Client: How does a nanobody grip a site where greasy side chains sit among polar groups that water already satisfies? My target is wall-associated receptor kinase-like 15 from Quercus suber.

Target: MIPYPLSTGPSCGDPNYFSFNCNTTSGQVSFIAPSGTYRVASIDPDTRSFLIQVNDRGNPRLNHSLPFNLTSPRNFSTEVTDEVEIVWKPPREPICNTSANCNDWSHSTCKSARDGKRRCLCTFSYRWDGAMLKCRKG

Starting nanobody: QVQLVESGGALVQPGGSLRLSCAASGFTSPIIVARWYRQAPGKEREWVAGMYVKIGEASYEDSVKGRFTISRDDARNTVYLQMNSLKPEDTAVYYCNVDSSDEYWGQGTQVTVSS

In silico complex, binder last:
């Protein structure tokens, strides 16, 4: 439903990006922040950004230890705006339990990573490119 | 069924302290965030504090920073709001809020700060 690494549950995406939920009846995606739950208007995987609807509540409060940042906070005292853009940091290698989980990630194998999780680590001569979501030679 | 039950609201003098509790039960999905809101008579509900449950990091509305602390007891699935140095402007009904697979609200508990 939403693009990797964004996550609506503990078993999908990357655990560090588990800040979303999806209404199963309507399909509406929401972003969950300490200051509130915000409807997601759109997601752009190419720019690693999404828009949330803030209405008159001002800029959302974000947790700096999570991989989300405001790209251009708006001044709500002088502007009427419904939406705010948030960007996410490029992710690490995808989480895996078995080698089959890495089938969509060419040139990778499911191994134990230094963070204590199993991830689809790139094979010899390849390096992970989190912006492109693939193992690249070199 | 999912339930959130707040308790601990009371009448207290300015400068006093209270600890609010929010007992959560019936959840089948992980709680992502726990929050406290408050609503004074005739005013809109406002956010007070929130925390990401897994990492434990908290955020606060500016007027309560340094006076209020949100916390959680993982073993009891209970969220707390410790309120110190209370002021008359803190008088409100306080609501517990959580988001997991859906957003849930408690019924509220009344806090009155008055001499």
């Amino acid at each position: 439903m939403i693009p990797y690494p964004l996550s609506t549950g503990p078993s999908c995406g990357d655990p560090n990006y588990f800040s979303f939920n999806c209404n199963t009846t309507s399909g509406q995606v929401s972003f969950i922040a300490p200051s509130g739950t915000y409807r997601v208007a759109s997601i752009d995987p190419d720019t690693r950004s999404f828009l949330i609807q803030v209405n008159d509540r001002g800029n959302p409060r974000l947790n700096h230890s999570l991989p989300f940042n405001l790209t251009s906070p708006r001044n709500f005292s002088t502007e009427v705006t419904d939406e705010v853009e948030i960007v996410w940091k490029p992710p690490r290698e995808p989480i895996c339990n078995t080698s089959a989980n890495c089938n969509d990630w060419s040139h990778s194998t499911c191994k134990s990573a230094r963070d204590g999780k199993r991830r689809c680590l790139c094979t010899f001569s390849y390096r992970w490119d989190g912006a492109m979501l693939k193992c690249r030679k070199g | 069924q999912v339930q959130l039950v707040e308790s601990g609201g009371a009448l207290v003098q300015p400068g006093g302290s209270l600890r609010l509790s929010c007992a959560a039960s019936g959840f089948t999905s992980p709680i992502i965030v726990a929050r406290w809101y408050r609503q004074a008579p005739g005013k809109e509900r406002e956010w007070v504090a929130g925390m990401y449950v897994k990492i434990g990091e908290a955020s606060y509305e500016d007027s309560v920073k340094g006076r209020f602390t949100i916390s959680r007891d993982d073993a009891r699935n209970t969220v707390y709001l410790q309120m110190n140095s209370l002021k008359p402007e803190d008088t409100a009904v306080y609501y517990c809020n959580v988001d997991s697979s859906d957003e849930y609200w408690g019924q509220g508990t009344q806090v009155t700060v008055s001499s």

Consultant: It has to cover the greasy parts while replacing the hydrogen bonds of any water it displaces. All structures and outcomes here are computed, not measured. Numbering runs sequentially along each chain, with no antibody scheme, and substitutions are always in the binder.

Client: Does V33D in CDR1 make this binder stickier?

Consultant: No, it is predicted to be far less sticky. The valine rests against target I32, whereas the mutant finds no reliable pose. Burying a charge against hydrocarbon is probably too costly.

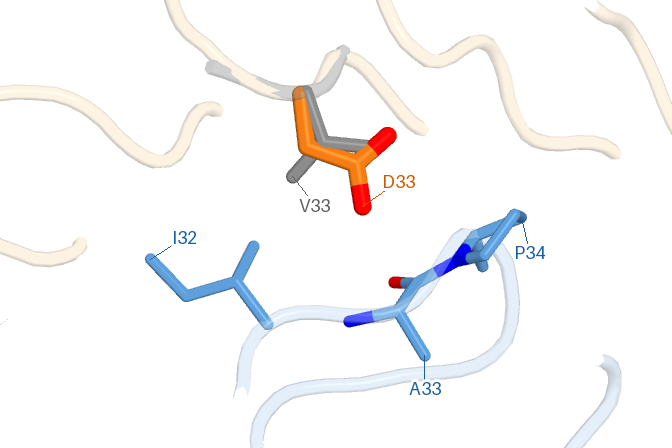
V33D, laid onto the earlier pose, near target I32, A33 and P34, with the old side chain gray, the new orange and the target blue. These views use one predicted model apiece and draw its polar contacts as dashes; a bond that most other predictions lack is treated as absent in the text.

Client: In which direction do D99V and D102E in CDR3 push binding?

Consultant: Upward in the prediction, making this mutant the parent sequence. V99 gives up the aspartate's hydrogen bonds to target N21 and T37 but still touches target I32, plausibly a better neighbor for valine. Position 102 only grazes the target either way, though neither substitution is tested alone.

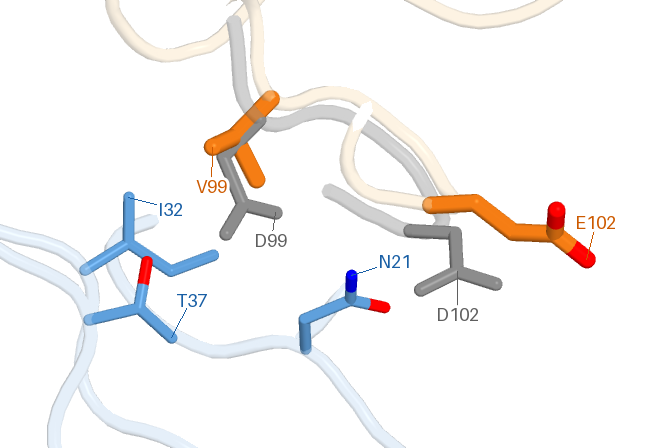
D99V and D102E with target N21, I32 and T37.

Client: Is the mutant with K54M and E57N in CDR2 worse at binding than the parent sequence?

Consultant: No, it is predicted to be better, and both are kept. The lysine hardly reaches the target, while methionine lies against its P10 and F18. N57 retains the glutamate's hydrogen bond to target S65, drops those to N63 and H64, and touches L66. The added nonpolar contact may explain the gain.

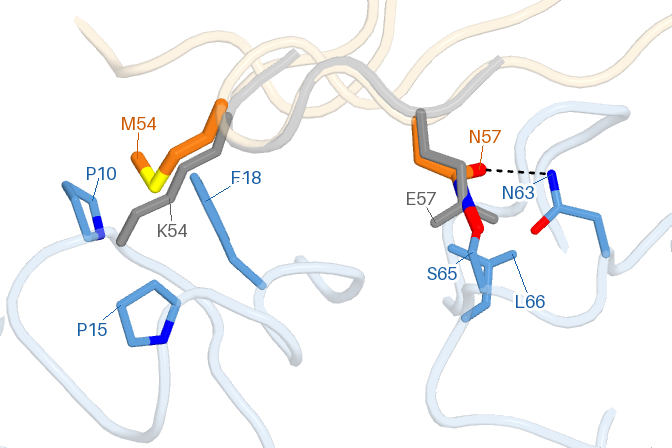
K54M and E57N, with the old binder laid onto the new pose, near target P10, F18, S65 and L66.

Client: Say whether R35T in CDR1 with G50S in CDR2 raises binding.

Consultant: It doesn't; predicted binding falls sharply, with no convincing pose. The arginine hydrogen-bonds to target T37 and the backbone of A33, P34 and G36, a span threonine is too short to cover. Serine may also crowd target P34, which the glycine just brushes.

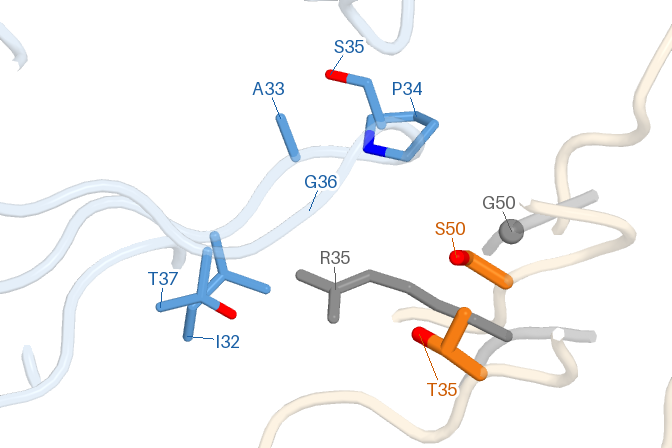
R35T and G50S with target A33, P34, G36 and T37.

Client: Do I32Y in CDR1 and N57Y make it stickier?

Consultant: No, far less sticky, by prediction. Y32 leaves target I32 for P10 while keeping F18, and Y57 trades a hydrogen bond to target S65 for one to N63. Binder P30 and M54 both lose target F18, suggesting that the bulky rings displace their neighbors.

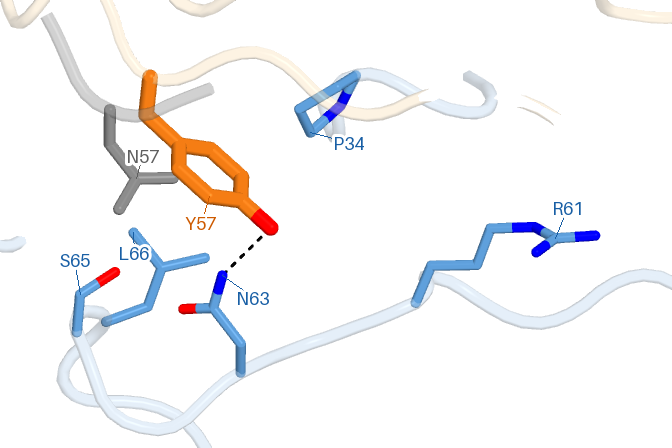
N57Y with target P34, N63, S65 and L66.

Client: Which way does V33I push binding?

Consultant: Upward, as modelled, so it joins the parent sequence. Isoleucine keeps the valine's contact with target I32 and also reaches P34, while framework Y37 gains a hydrogen bond to the target's S35 backbone. One extra carbon seems to fill this nonpolar spot better.

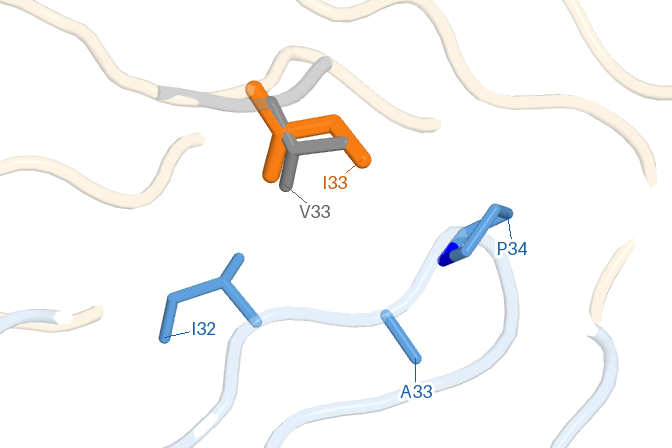
V33I with target I32, A33 and P34.

Client: Is the mutant with G56S in CDR2 and S100G in CDR3 a worse binder?

Consultant: No, it is computed to be better, and both carry forward. Position 56 has no lasting target contact before or after, and position 100 keeps its backbone hydrogen bond to target N21. Binder I55 gains target P15, but the contacts don't really explain the improvement.

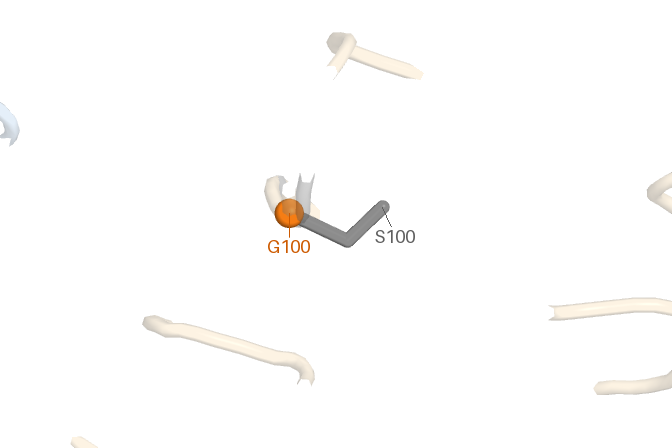
S100G, with no target residue close enough to draw.

Client: Tell me whether R35S with S59V in CDR2 raises binding.

Consultant: It doesn't; it lowers predicted binding greatly. Serine at 35 makes none of the arginine's contacts, and V59 touches target N63 without the old hydrogen bond. Both changes probably leave polar target groups short of partners.

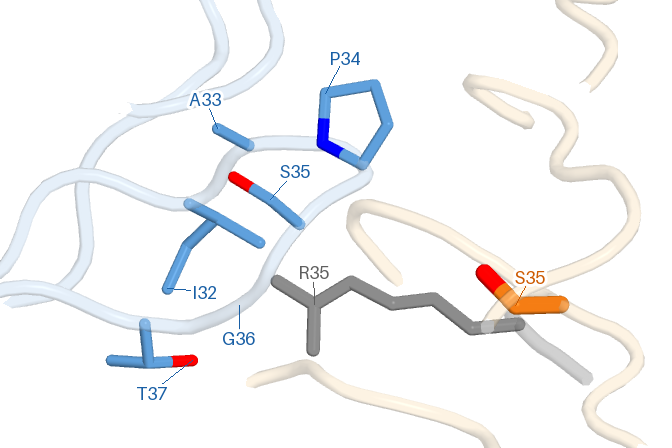
R35S with target A33, P34, G36 and T37.

Client: Do Y52F and S59Y in CDR2 make it stickier?

Consultant: No, the prediction is much less sticky. F52 preserves the tyrosine's packing but lacks the hydroxyl that bonds to the target's I32 backbone. Y59 swaps a hydrogen bond to target N63 for one to S65, and binder N57 loses its contacts there. The missing hydroxyl, crowding, or both could be responsible.

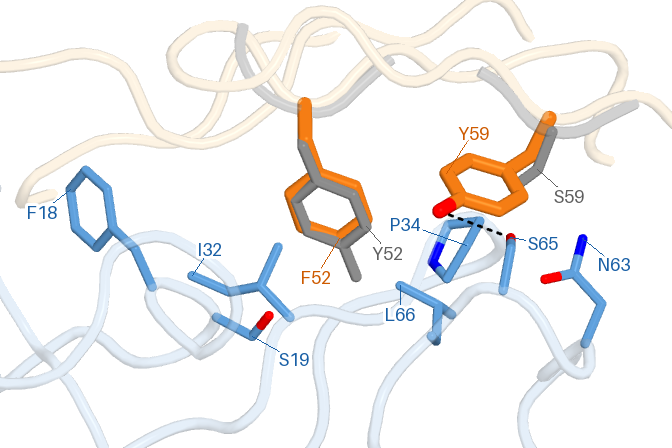
Y52F and S59Y with target I32, P34, N63 and S65.

Client: Where do I33K and Y52W push binding?

Consultant: Steeply downward in the model, with no dependable pose. Lysine brings charge to where isoleucine meets target I32 and P34, and tryptophan may not fit the tyrosine's place among target S19, I32, P34 and L66.

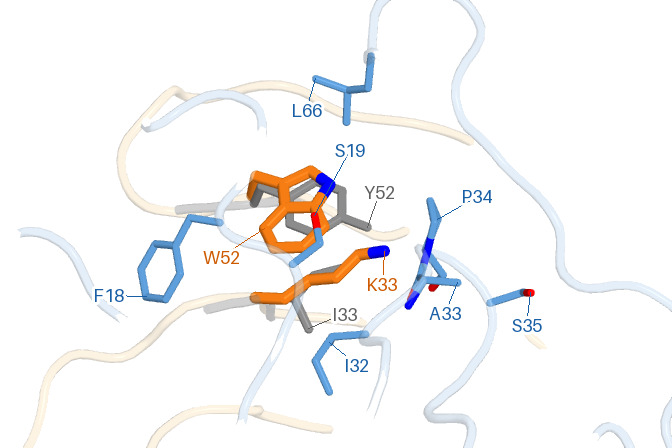
I33K and Y52W, laid onto the earlier pose, near target S19, I32, P34 and L66.

Client: Is the mutant with R35Q and I55W in CDR2 worse than the parent sequence?

Consultant: Yes, it is predicted to be far worse. Glutamine replaces the arginine's network with a hydrogen bond to the target's S35 backbone, and W55 moves from target P15 to N16, F18 and L66. Every mutant lacking R35 fares badly, which implicates its loss, although each carries another substitution.

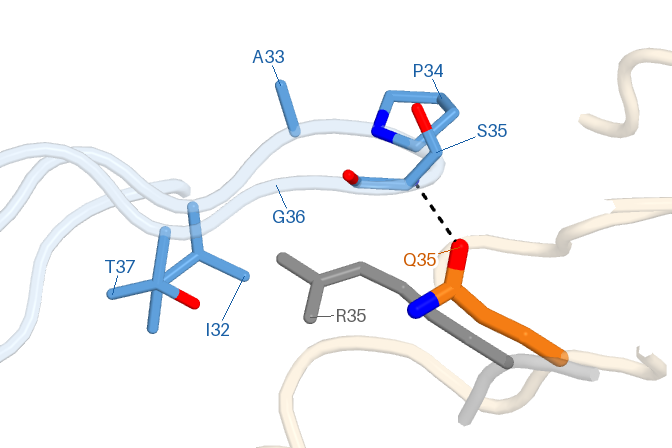
R35Q with target A33, P34, S35, G36 and T37.

Client: Say whether I32L with A58S in CDR2 raises binding.

Consultant: It doesn't; expected binding drops a long way. Leucine keeps target F18 and I32 but exchanges N21 for S19, and position 58 loses its backbone hydrogen bond to target N63. Binder M54 and I55 also leave target P15, hinting at a shift in CDR2.

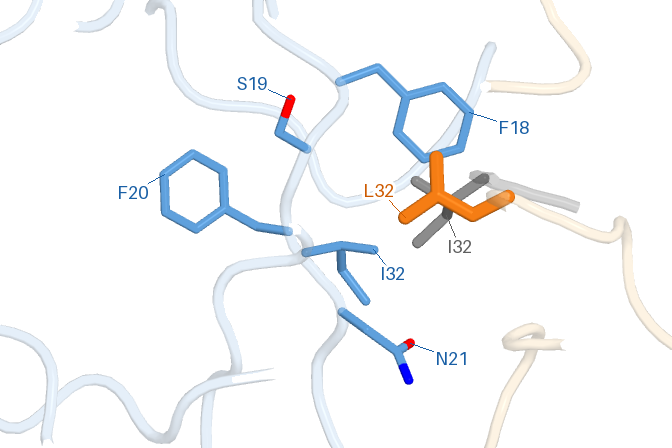
I32L with target F18, S19, N21 and I32.

Client: Do Y52D and M54S make it stickier?

Consultant: No, far less sticky in the prediction. D52 hydrogen-bonds to target N63 but abandons all the ring's contacts, and S54 loses target P10, P15 and F18. Small polar groups presumably leave those nonpolar surfaces uncovered.

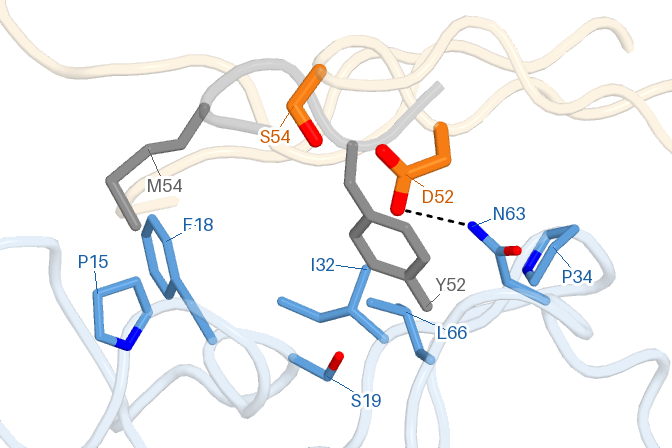
Y52D and M54S with target P15, F18, I32, P34 and N63.

Client: In which direction do I32L and E102D push binding?

Consultant: Strongly downward, as computed. Leucine again loses target N21, and binder M54 and I55 again leave target P15. Position 102 remains peripheral, so the repeated pattern suggests that isoleucine's branching matters at 32, beyond its greasiness.

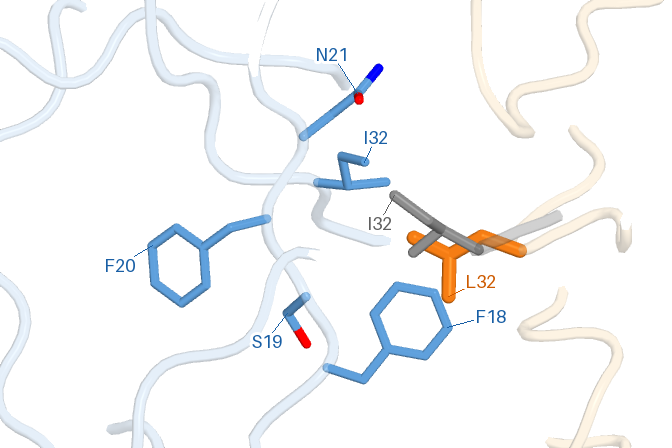
I32L with target F18, N21 and I32.

Client: Is the I32E mutant a worse binder?

Consultant: Yes, far worse by prediction, and no credible pose emerges. A carboxylate probably cannot pay for shedding water where the isoleucine sits against target F18 and I32.

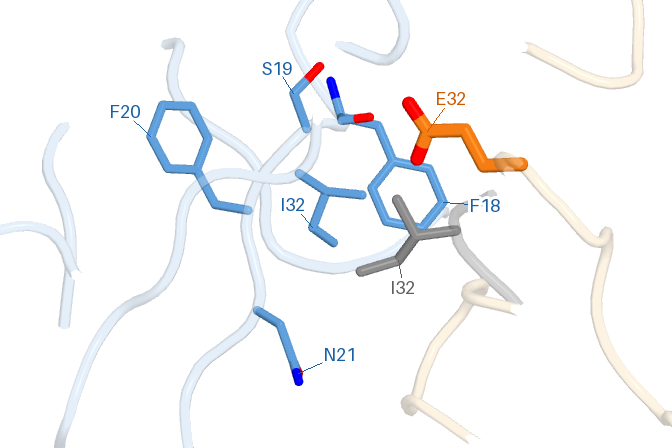
I32E with target F18, N21 and I32.

Client: Tell me whether M54S with E103Q in CDR3 raises binding.

Consultant: It doesn't; it lowers predicted binding. The methionine's packing on target P10, P15 and F18 shrinks to a graze of F18, and Q103 loses the glutamate's hydrogen bond to target T37. Either loss could account for it.

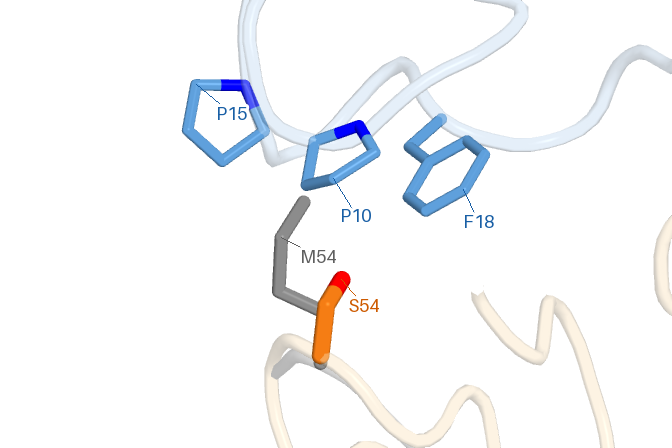
M54S with target P10, P15 and F18.

Client: Do Y52S and E103L make it stickier?

Consultant: No, it is modelled as far less sticky, without a trustworthy pose. Serine cannot fill the ring's space between target S19, I32, P34 and L66, and leucine cannot hydrogen-bond to target T37. Both likely contribute.

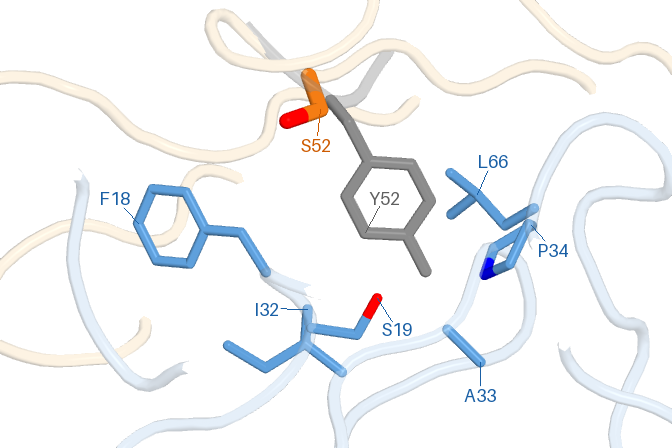
Y52S with target S19, I32, P34 and L66.

Client: Which way do N57S and S101L in CDR3 push binding?

Consultant: Downward, in the prediction. S57 keeps the asparagine's hydrogen bond to target N63 but loses S65 and L66. L101, like the serine before it, only skims the target, so it probably offers little in return.

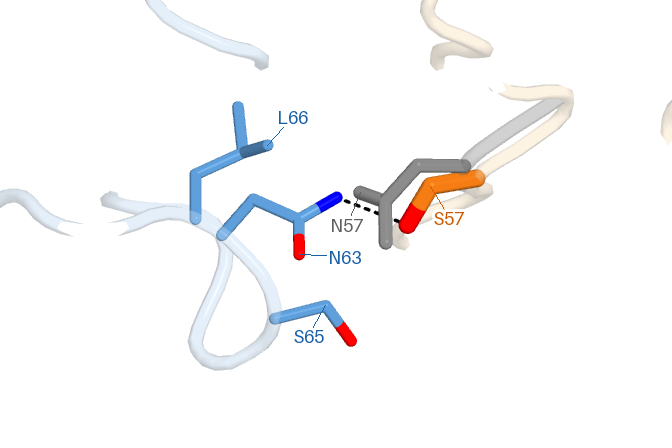
N57S with target N63, S65 and L66.

Client: Which design comes out best overall?

Consultant: The one carrying V33I, K54M, G56S, E57N, D99V, S100G and D102E. It is predicted to bind far better than the start, with a confidently modelled interface.

Its sequence: QVQLVESGGALVQPGGSLRLSCAASGFTSPIIIARWYRQAPGKEREWVAGMYVMISNASYEDSVKGRFTISRDDARNTVYLQMNSLKPEDTAVYYCNVVGSEEYWGQGTQVTVSS

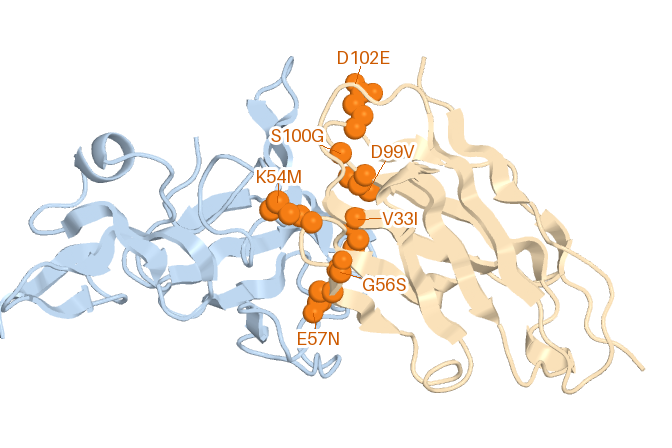
The whole final complex, with the target pale blue, the binder pale orange and side chains that differ from the start as orange spheres.

Client: So what does this target want from a binder?

Consultant: The predictions favor well-fitted nonpolar side chains over the target's P10, P15, F18, I32 and P34: isoleucine at binder positions 32 and 33, methionine at 54 and valine at 99. They also favor partners for the target's exposed backbone, namely binder R35 along target A33 to G36, and binder Y52, which combines a packing ring with a bonding hydroxyl. Around these, binder N57 and S59 hydrogen-bond to the target's N63 loop and E103 to its T37, while framework W47 rests on target P34 and D62 pairs with target R61.

Many of these preferences are inferred from paired substitutions, with the most direct evidence at 32 and 33. Going by the predictions, avoid charge at those two positions, leucine or tyrosine at 32, shorter residues at 35, serine at 54, extra bulk at 57 or 59, and replacing Y52.